# A nanobody interface on a bacterial thioredoxin-dependent peroxiredoxin

## The starting design

The starting design is a 113-residue nanobody (VHH) that lies across a helical face of a bacterial thioredoxin-dependent peroxiredoxin and reaches the neighboring strands. All structures and effects described here come from computational prediction and scoring of the interface, not from experiment. Residues are numbered sequentially along each chain, without an antibody numbering scheme.

Target sequence: MLKPGDPAPDFELPNADFEVTRLADFTGEKNLVLYFYPKDDTPGCTIEALEFSDLLDEFEKLDTDIVGVSRDNCLSHGNFRDKHGLTIRLVSDIDGTLCEDYFVWREKEAHGEKRMGILRSTFIIDKAGKIAHAIYDVKPK

Starting nanobody sequence: QVQLVESGGGLVQPGRSLRLSCAASGYIGYILMMAWYRQAPGKQRELVASIPLEGLTGYADSVKGRFTISRDNGKNTVYLQMNSLKPEDTAVYYCNVNSKDYWGQGTQVTVSS

Co-folded model of the target and the binder:
Amino acid sequence: MLKPGDPAPDFELPNADFEVTRLADFTGEKNLVLYFYPKDDTPGCTIEALEFSDLLDEFEKLDTDIVGVSRDNCLSHGNFRDKHGLTIRLVSDIDGTLCEDYFVWREKEAHGEKRMGILRSTFIIDKAGKIAHAIYDVKPK
Amino acid sequence: QVQLVESGGGLVQPGRSLRLSCAASGYIGYILMMAWYRQAPGKQRELVASIPLEGLTGYADSVKGRFTISRDNGKNTVYLQMNSLKPEDTAVYYCNVNSKDYWGQGTQVTVSS
Repeated sequence: MLKPGDPAPDFELPNADFEVTRLADFTGEKNLVLYFYPKDDTPGCTIEALEFSDLLDEFEKLDTDIVGVSRDNCLSHGNFRDKHGLTIRLVSDIDGTLCEDYFVWREKEAHGEKRMGILRSTFIIDKAGKIAHAIYDVKPK
Repeated sequence: QVQLVESGGGLVQPGRSLRLSCAASGYIGYILMMAWYRQAPGKQRELVASIPLEGLTGYADSVKGRFTISRDNGKNTVYLQMNSLKPEDTAVYYCNVNSKDYWGQGTQVTVSS
């Protein structure tokens, strides 16, 4: 589990525009909210993405950018973004390496079944590339 | 429907401290940002402090070093510790969630000799 002060695990992943997004794009320049969600275009994930998108300007006033991560491919992310007018960047962790490095690829139980999936989680990474805050198992409230 | 309940205001002398709190309930969705605003008589409501997530805070220049915002995510509650209070801090203080246009009754802070 990641804790405040830990170095943020590195990443280099394609976004919805088929461009590469890197942790290094933010280090030294901005804080980063890196949040993990289970799947594009599901109700909870859509609400979360819309709320982050609505607040992007407020985060930018704090020198902070926002990136969402799921295992959906770039086309799915593009459709998700365009359908809902999302303003945040989405990156595709197809092989699940980033999810595993952040300890968010977890066994989850639903309807008496156990399956692997993304545990909805949110991280703040400071300008030095360190975890400033880690919130595992985020729930709507 | 969203309800915001501010408390902790009062009448205090300059140089003293107050701690405000605000509990949010009824919000459907994710509470990502909590903030404090204030409105003095005859003035527009202004941002005092924001805390989008614990560990990431912003402050108006007039309160930097004197006020500290914090939040308890388990209770959907935001706090404002106000130290070294000045007459200029006199206002009704309002909390806010996700920069939405939802407002409670506020809590009056009066700093006077």

In CDR1, Tyr30 sits between the target's helical residues Ile47, Glu48 and Glu51 and its loop residues Arg120 and Val138 to Pro140. The nanobody's Tyr27 hydrogen-bonds to target Glu51, and its Gly29 pairs backbone to backbone with target Lys141. Leu32 and Met33 continue along the helical face, both touching target Leu55.

CDR2 covers a largely nonpolar surface, with Pro52 and Leu56 against target Phe59 and Leu62, and Leu53 against target Val33 and Ile124. From CDR3, Asn98 rests on target Leu55 and Lys100 forms a salt bridge with target Asp54. Each mutant is compared with the parent sequence, meaning the best design up to that point.

## CDR1 and CDR3 along the helical face

The Y30F/S99N mutant ranks far higher than the starting design and becomes the parent sequence. Without the hydroxyl, Phe30 loses the hydrogen bond to target Arg120, but it stays in the same pocket and keeps its backbone hydrogen bond to Glu51. In CDR3, Ser99 only grazes target Leu55 and Glu58, whereas the longer Asn99 reaches Glu58 and hydrogen-bonds to it. Framework Asn76 also gains a hydrogen bond to target Lys141. The pocket appears not to need the hydroxyl, although the gain cannot be assigned to either mutation alone.

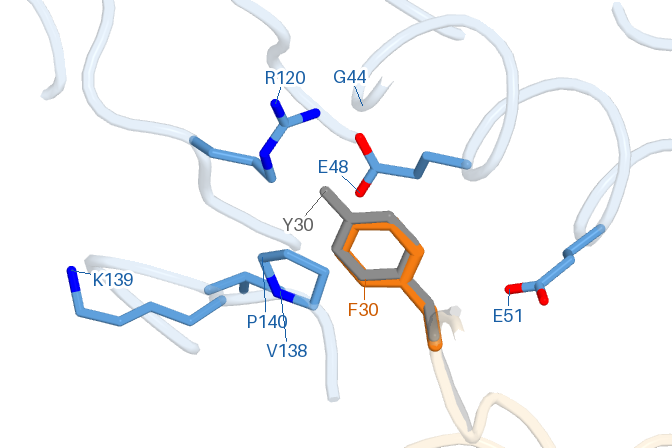
Y30F, with the old side chain in gray, the new one in orange and target residues in blue, including Glu48, Glu51, Arg120 and Val138 to Pro140. In every panel, a dashed line is a polar contact in that particular model; the description keeps to bonds found in a majority of the models.

With I28V, the modelled interface improves, and the mutation is carried forward. Both isoleucine and valine make only marginal contact with target Glu51 and Lys141, so the contacts do not explain the gain.

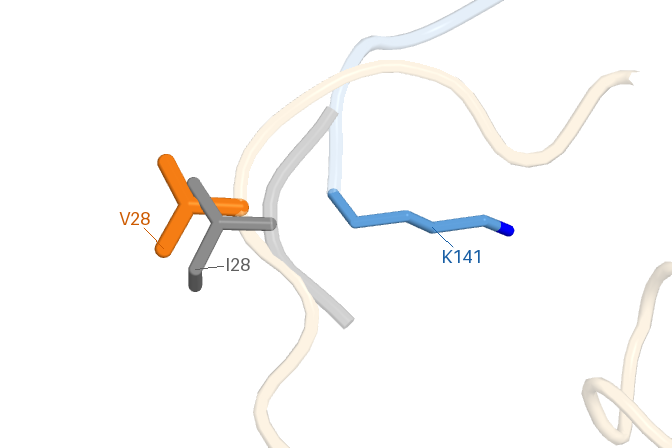
I28V beside target Lys141.

## CDR2 and the target's strands

L56F is computed to be strongly unfavorable, and the parent sequence is kept. Leu56 fits against target Phe59, Thr64 and Ile124, bridging helix and strands. The phenyl ring keeps the last two but trades Phe59 for polar Asn31, while the nanobody's Met33 picks up contact with Phe59. A plausible reading is that the rigid ring cannot occupy the space that suits a branched leucine.

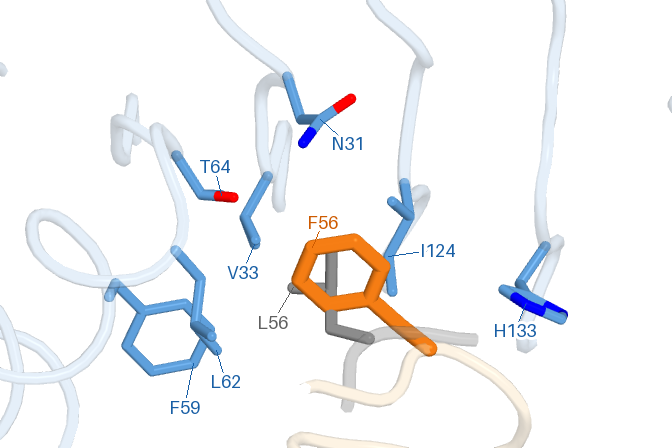
L56F among target residues including Asn31, Phe59, Thr64 and Ile124.

G55I is expected to enhance affinity and joins the parent sequence. Glycine, with no side chain, scarcely reaches target Ile124, whereas isoleucine lies against Ile124, Ala132 and His133. The adjacent nanobody residue, Glu54, also gains a hydrogen bond to His133. The benefit probably comes from covering strand surface that glycine leaves open.

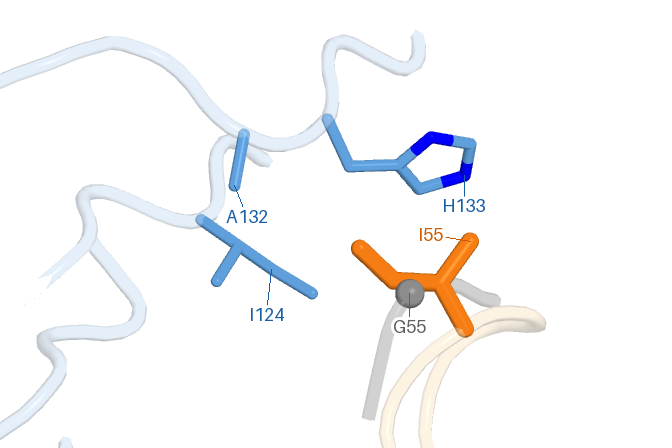
G55I with target Ile124, Ala132 and His133.

## CDR1 and CDR2 across the helices and strands

The modelled interface deteriorates with L32E/L53Y, and neither mutation is kept. Leu32 lies on target Glu51, Phe52 and Leu55, but glutamate leaves this patch for a salt bridge with Lys141. Leu53 by now contacts target Val33, Phe52, Phe59, Thr122 and Ile124; tyrosine gives up Val33 and Phe52 and reaches His133 and Ile135. Neighboring CDR1 contacts shift, and the hydrogen bond from Glu54 to target His133 disappears. The new salt bridge seems not to repay the lost nonpolar packing, though the two mutations share the result.

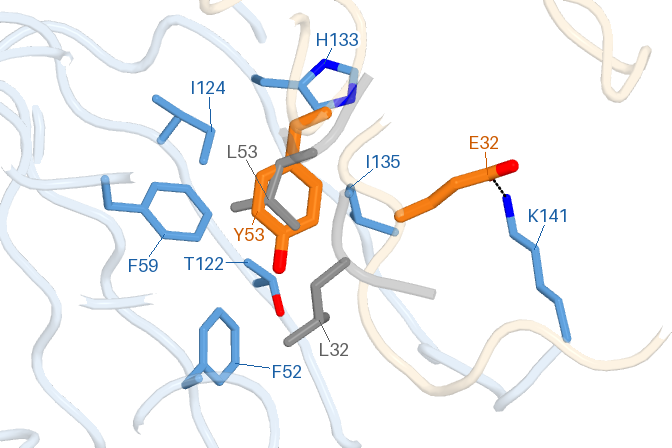
L32E/L53Y with target residues including Phe52, Phe59, His133, Ile135 and Lys141.

Y27K leaves the ranking essentially unchanged, so the parent sequence retains tyrosine. Tyr27 both touches and hydrogen-bonds to target Glu51, while lysine merely brushes Lys141. The backbone hydrogen bond from Phe30 to Glu51 is also lost, but the nanobody's Lys100 gains a salt bridge to that glutamate. One polar partner for Glu51 may be standing in for others.

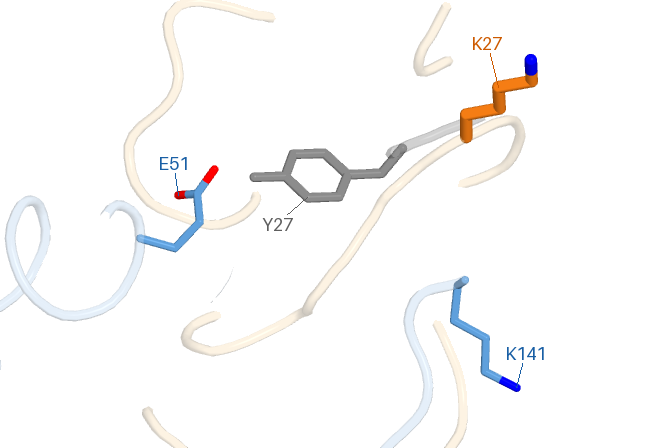
Y27K with target Glu51 and Lys141.

P52F/I55Y is computed to be neutral and is not carried forward. In place of proline, the nanobody's Phe52 keeps target Phe59 and Leu62 and extends to Glu58. Tyr55 covers the same target residues as isoleucine: Ile124, Ala132 and His133. Both sites appear to have room for a ring without profiting from it, although opposing effects could be cancelling.

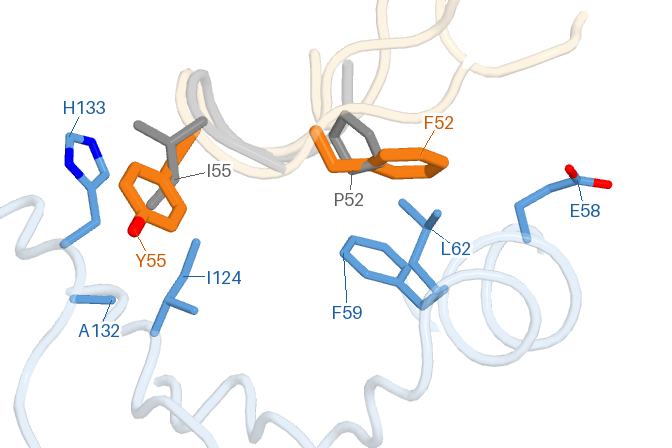
P52F/I55Y with target Glu58, Phe59, Leu62, Ile124, Ala132 and His133.

The Y27R/V28F mutant ranks about level with the parent sequence, which stays in place. Like lysine, Arg27 abandons target Glu51 and only skims Lys141. Where Val28 makes little contact, Phe28 forms a backbone-to-backbone hydrogen bond with Lys141, an interaction that does not involve the ring. A positive charge at position 27 again fails to pair with the nearby glutamate.

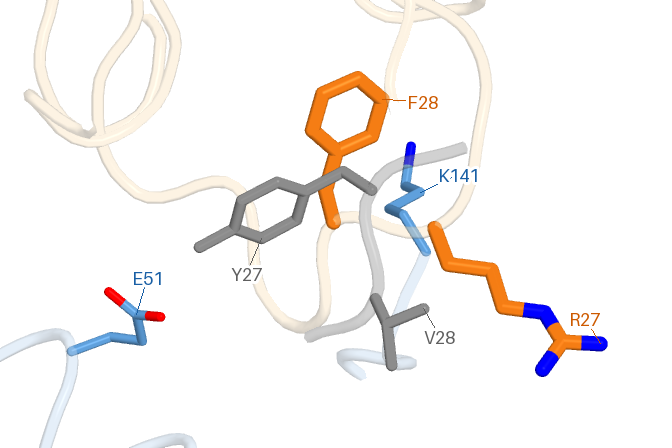
Y27R/V28F with target Glu51 and Lys141.

## Around target Phe52 and Leu55

N98D is expected to be a weaker binder and is set aside. Neutral Asn98 rests on target Leu55, whereas aspartate places a negative charge close to Glu51. CDR1 also changes: the hydrogen bonds from Tyr27 to target Glu51 and from Gly29 to target Lys141 are lost. Phe30 leaves Ile47, gaining contact with Ile135 and a backbone hydrogen bond with Lys139. Charge repulsion is a likely contributor, together with the disturbance of CDR1.

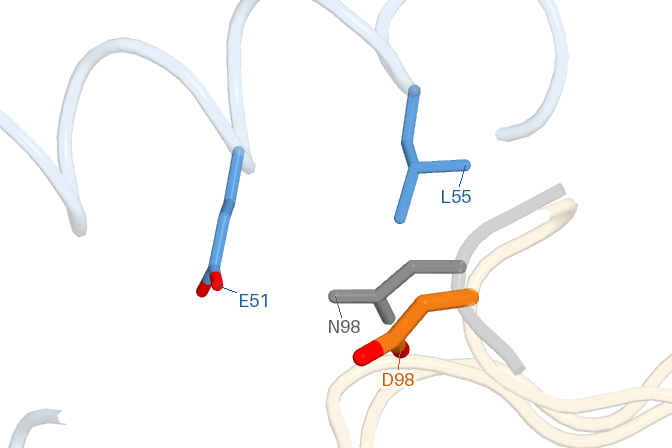
N98D with target Glu51 and Leu55.

L32N is computed to be unfavorable, and leucine stays. The polar amide no longer covers target Glu51, Phe52 and Leu55, and only grazes Lys141. As in the mutant with Glu32, the nanobody's Ile31 moves from Lys141 to Glu51, and its Phe30 exchanges Val138 for Gly44. This single mutation supports the inference that position 32 needs a sizeable nonpolar surface to cover the helix and hold CDR1 in place.

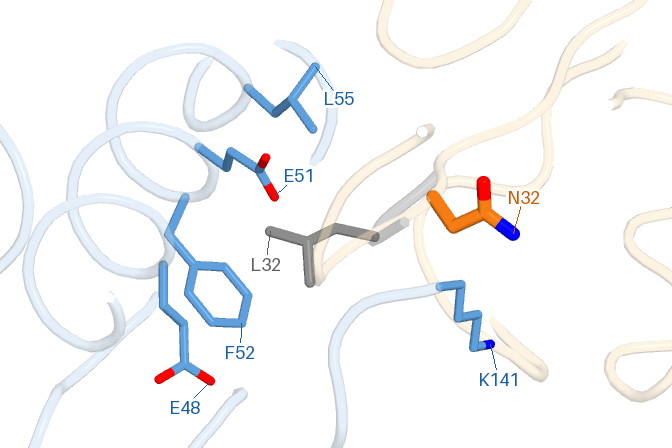
L32N with target Glu48, Glu51, Phe52, Leu55 and Lys141.

With N98G, the modelled interface deteriorates sharply, and the parent sequence is unchanged. Glycine keeps almost none of the contact with target Leu55. As with aspartate, Tyr27 and Gly29 lose their hydrogen bonds and Phe30 loses target Ile47. Because glycine is uncharged, repulsion cannot account for both results. Asn98 more likely helps support the arrangement of CDR1, in addition to touching the target itself.

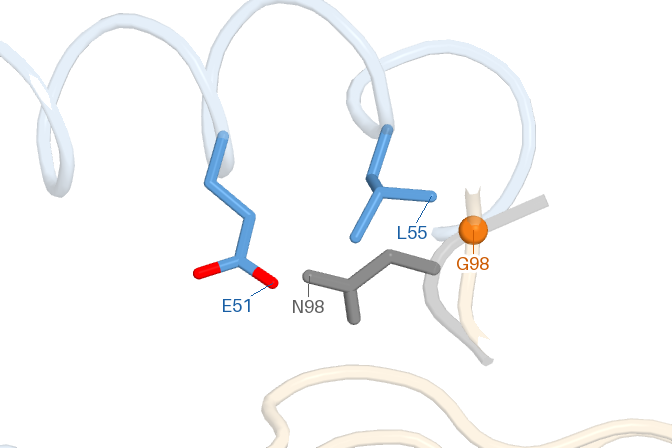
N98G with target Glu51 and Leu55.

L53T is expected to reduce affinity and is not adopted. Threonine still touches target Phe59 and Ile124 but no longer reaches Val33, Phe52 or Thr122. The shorter, more polar side chain probably underfills this hydrophobic site. The larger tyrosine also misses Val33 and Phe52, which suggests that shape matters as well as size.

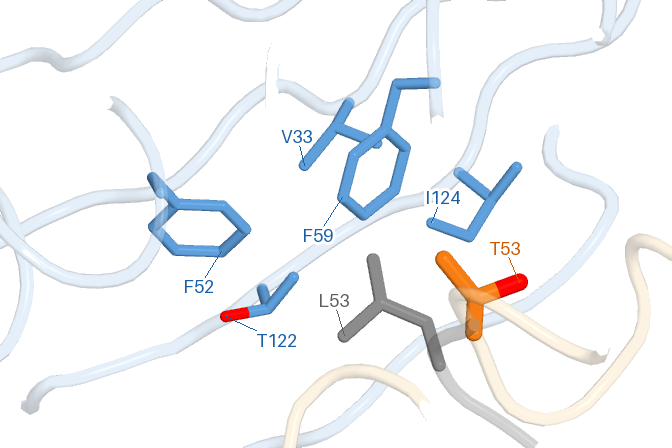
L53T with target Val33, Phe52, Phe59, Thr122 and Ile124.

## CDR1 between the helix and the target's terminal loop

F30H ranks lower than the parent sequence, so phenylalanine remains. Histidine keeps the backbone hydrogen bond to target Glu51 and adds another hydrogen bond to it, but its packing shrinks to Glu48. Contact with Ile47, Arg120 and Val138 to Pro140 is gone, as is the bond between Tyr27 and target Glu51. A smaller, polar ring appears unable to replace one that spans the pocket.

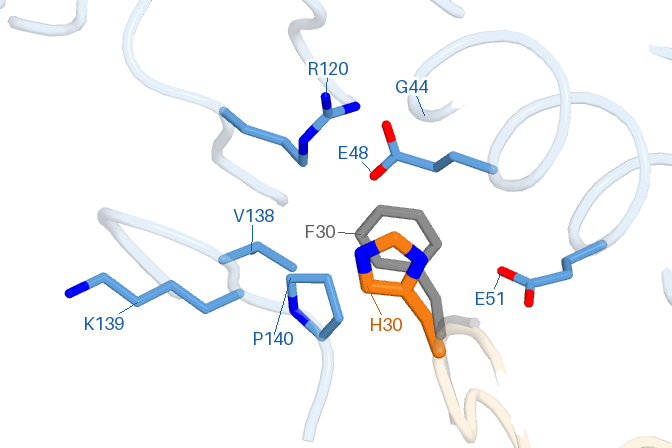
F30H with target residues including Glu48, Glu51, Arg120 and Val138 to Pro140.

V28L makes no appreciable difference to the modelled interface, and valine is retained. Leucine, like valine and isoleucine, stays at the fringe of target Glu51 and Lys141. The contacts give no reason why leucine matches valine while isoleucine falls short.

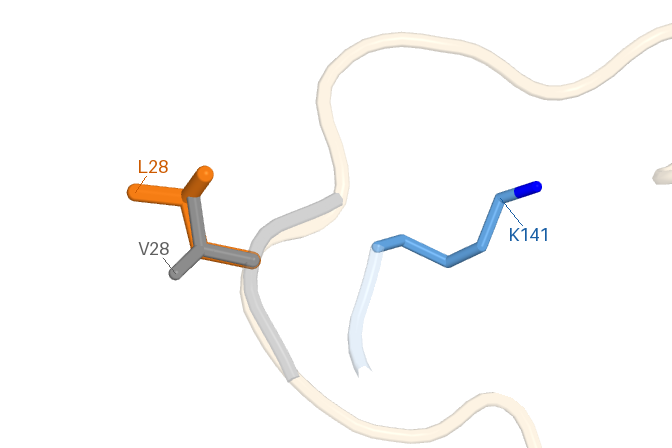
V28L beside target Lys141.

Y27F/L32Y is expected to bind about as well as the parent sequence and does not replace it. Phe27 lacks the hydroxyl that can hydrogen-bond to target Glu51 and makes no lasting contact. Tyr32 preserves leucine's contacts with Glu51, Phe52 and Leu55 and adds Glu48. Meanwhile, Phe30 gains target Ile135 but loses Ile47, Glu48 and its backbone bond to Glu51, which gains a salt bridge from Lys100. Unlike glutamate or asparagine, a ring at position 32 still covers the helical patch, which may explain why it is tolerated.

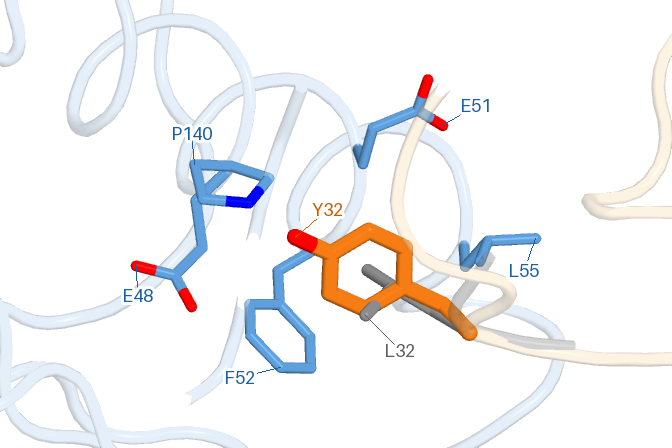
L32Y with target Glu48, Glu51, Phe52, Leu55 and Pro140.

F30W/I55L is computed to be unfavorable and is not kept. Tryptophan retains most of the pocket and adds target Gly44, but loses Val138 and the backbone hydrogen bond to Glu51, although Lys100 gains a salt bridge to Glu51. The nanobody's Leu55 touches the same strand residues as isoleucine. The contact changes point toward an oversized ring at position 30, but neither mutation is tested alone.

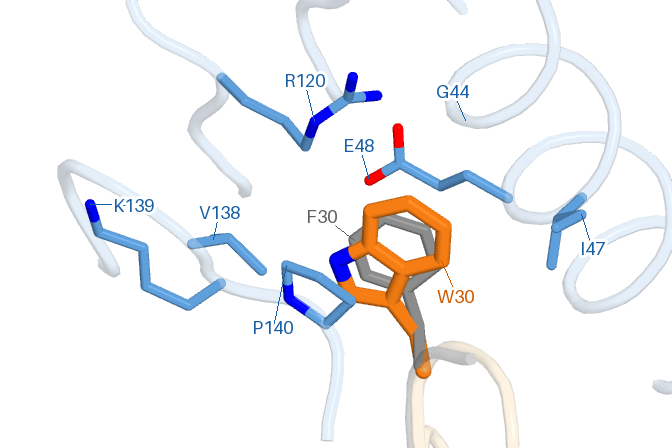
F30W with target Gly44, Ile47, Glu48, Arg120 and Val138 to Pro140.

## The final design

The best design is I28V/Y30F/G55I/S99N. It ranks far higher than the starting design, and its interface is predicted with confidence. The hydrogen bond first seen between Asn99 and target Glu58 is not among its final contacts.

Final nanobody sequence: QVQLVESGGGLVQPGRSLRLSCAASGYVGFILMMAWYRQAPGKQRELVASIPLEILTGYADSVKGRFTISRDNGKNTVYLQMNSLKPEDTAVYYCNVNNKDYWGQGTQVTVSS

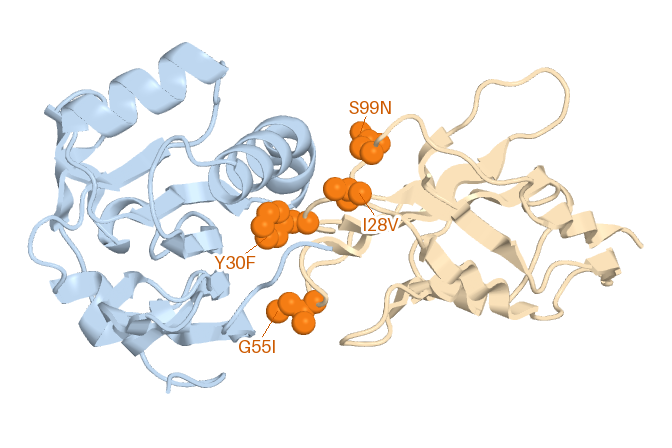
The final complex, with the target in pale blue, the nanobody in pale orange and the side chains that differ from the start as orange spheres.

## What the target wants from a binder

The predictions favor well-fitted nonpolar side chains on a surface bordered by acidic residues. In CDR1, they favor phenylalanine at position 30, between target Ile47 and the Val138 to Pro140 loop. Position 32 calls for leucine over target Phe52 and Leu55, with tyrosine apparently tolerated.

In CDR2, the predictions favor leucine at position 53, reaching target Val33 and Phe52, and at position 56, against Phe59 and Ile124. Position 55 does better with isoleucine than glycine, covering target Ile124, Ala132 and His133. In CDR3, asparagine is preferred at position 98, beside target Leu55. Position 27 is permissive, and valine or leucine serves at position 28.

The changes to avoid are histidine at 30, short polar side chains at 32 or 53, phenylalanine at 56, and glycine or aspartate at 98. Tryptophan at 30, glutamate at 32 and tyrosine at 53 are also suspect, though each appears only in a double mutant. In these models, a new hydrogen bond or salt bridge does not make up for lost packing at positions 30 and 32.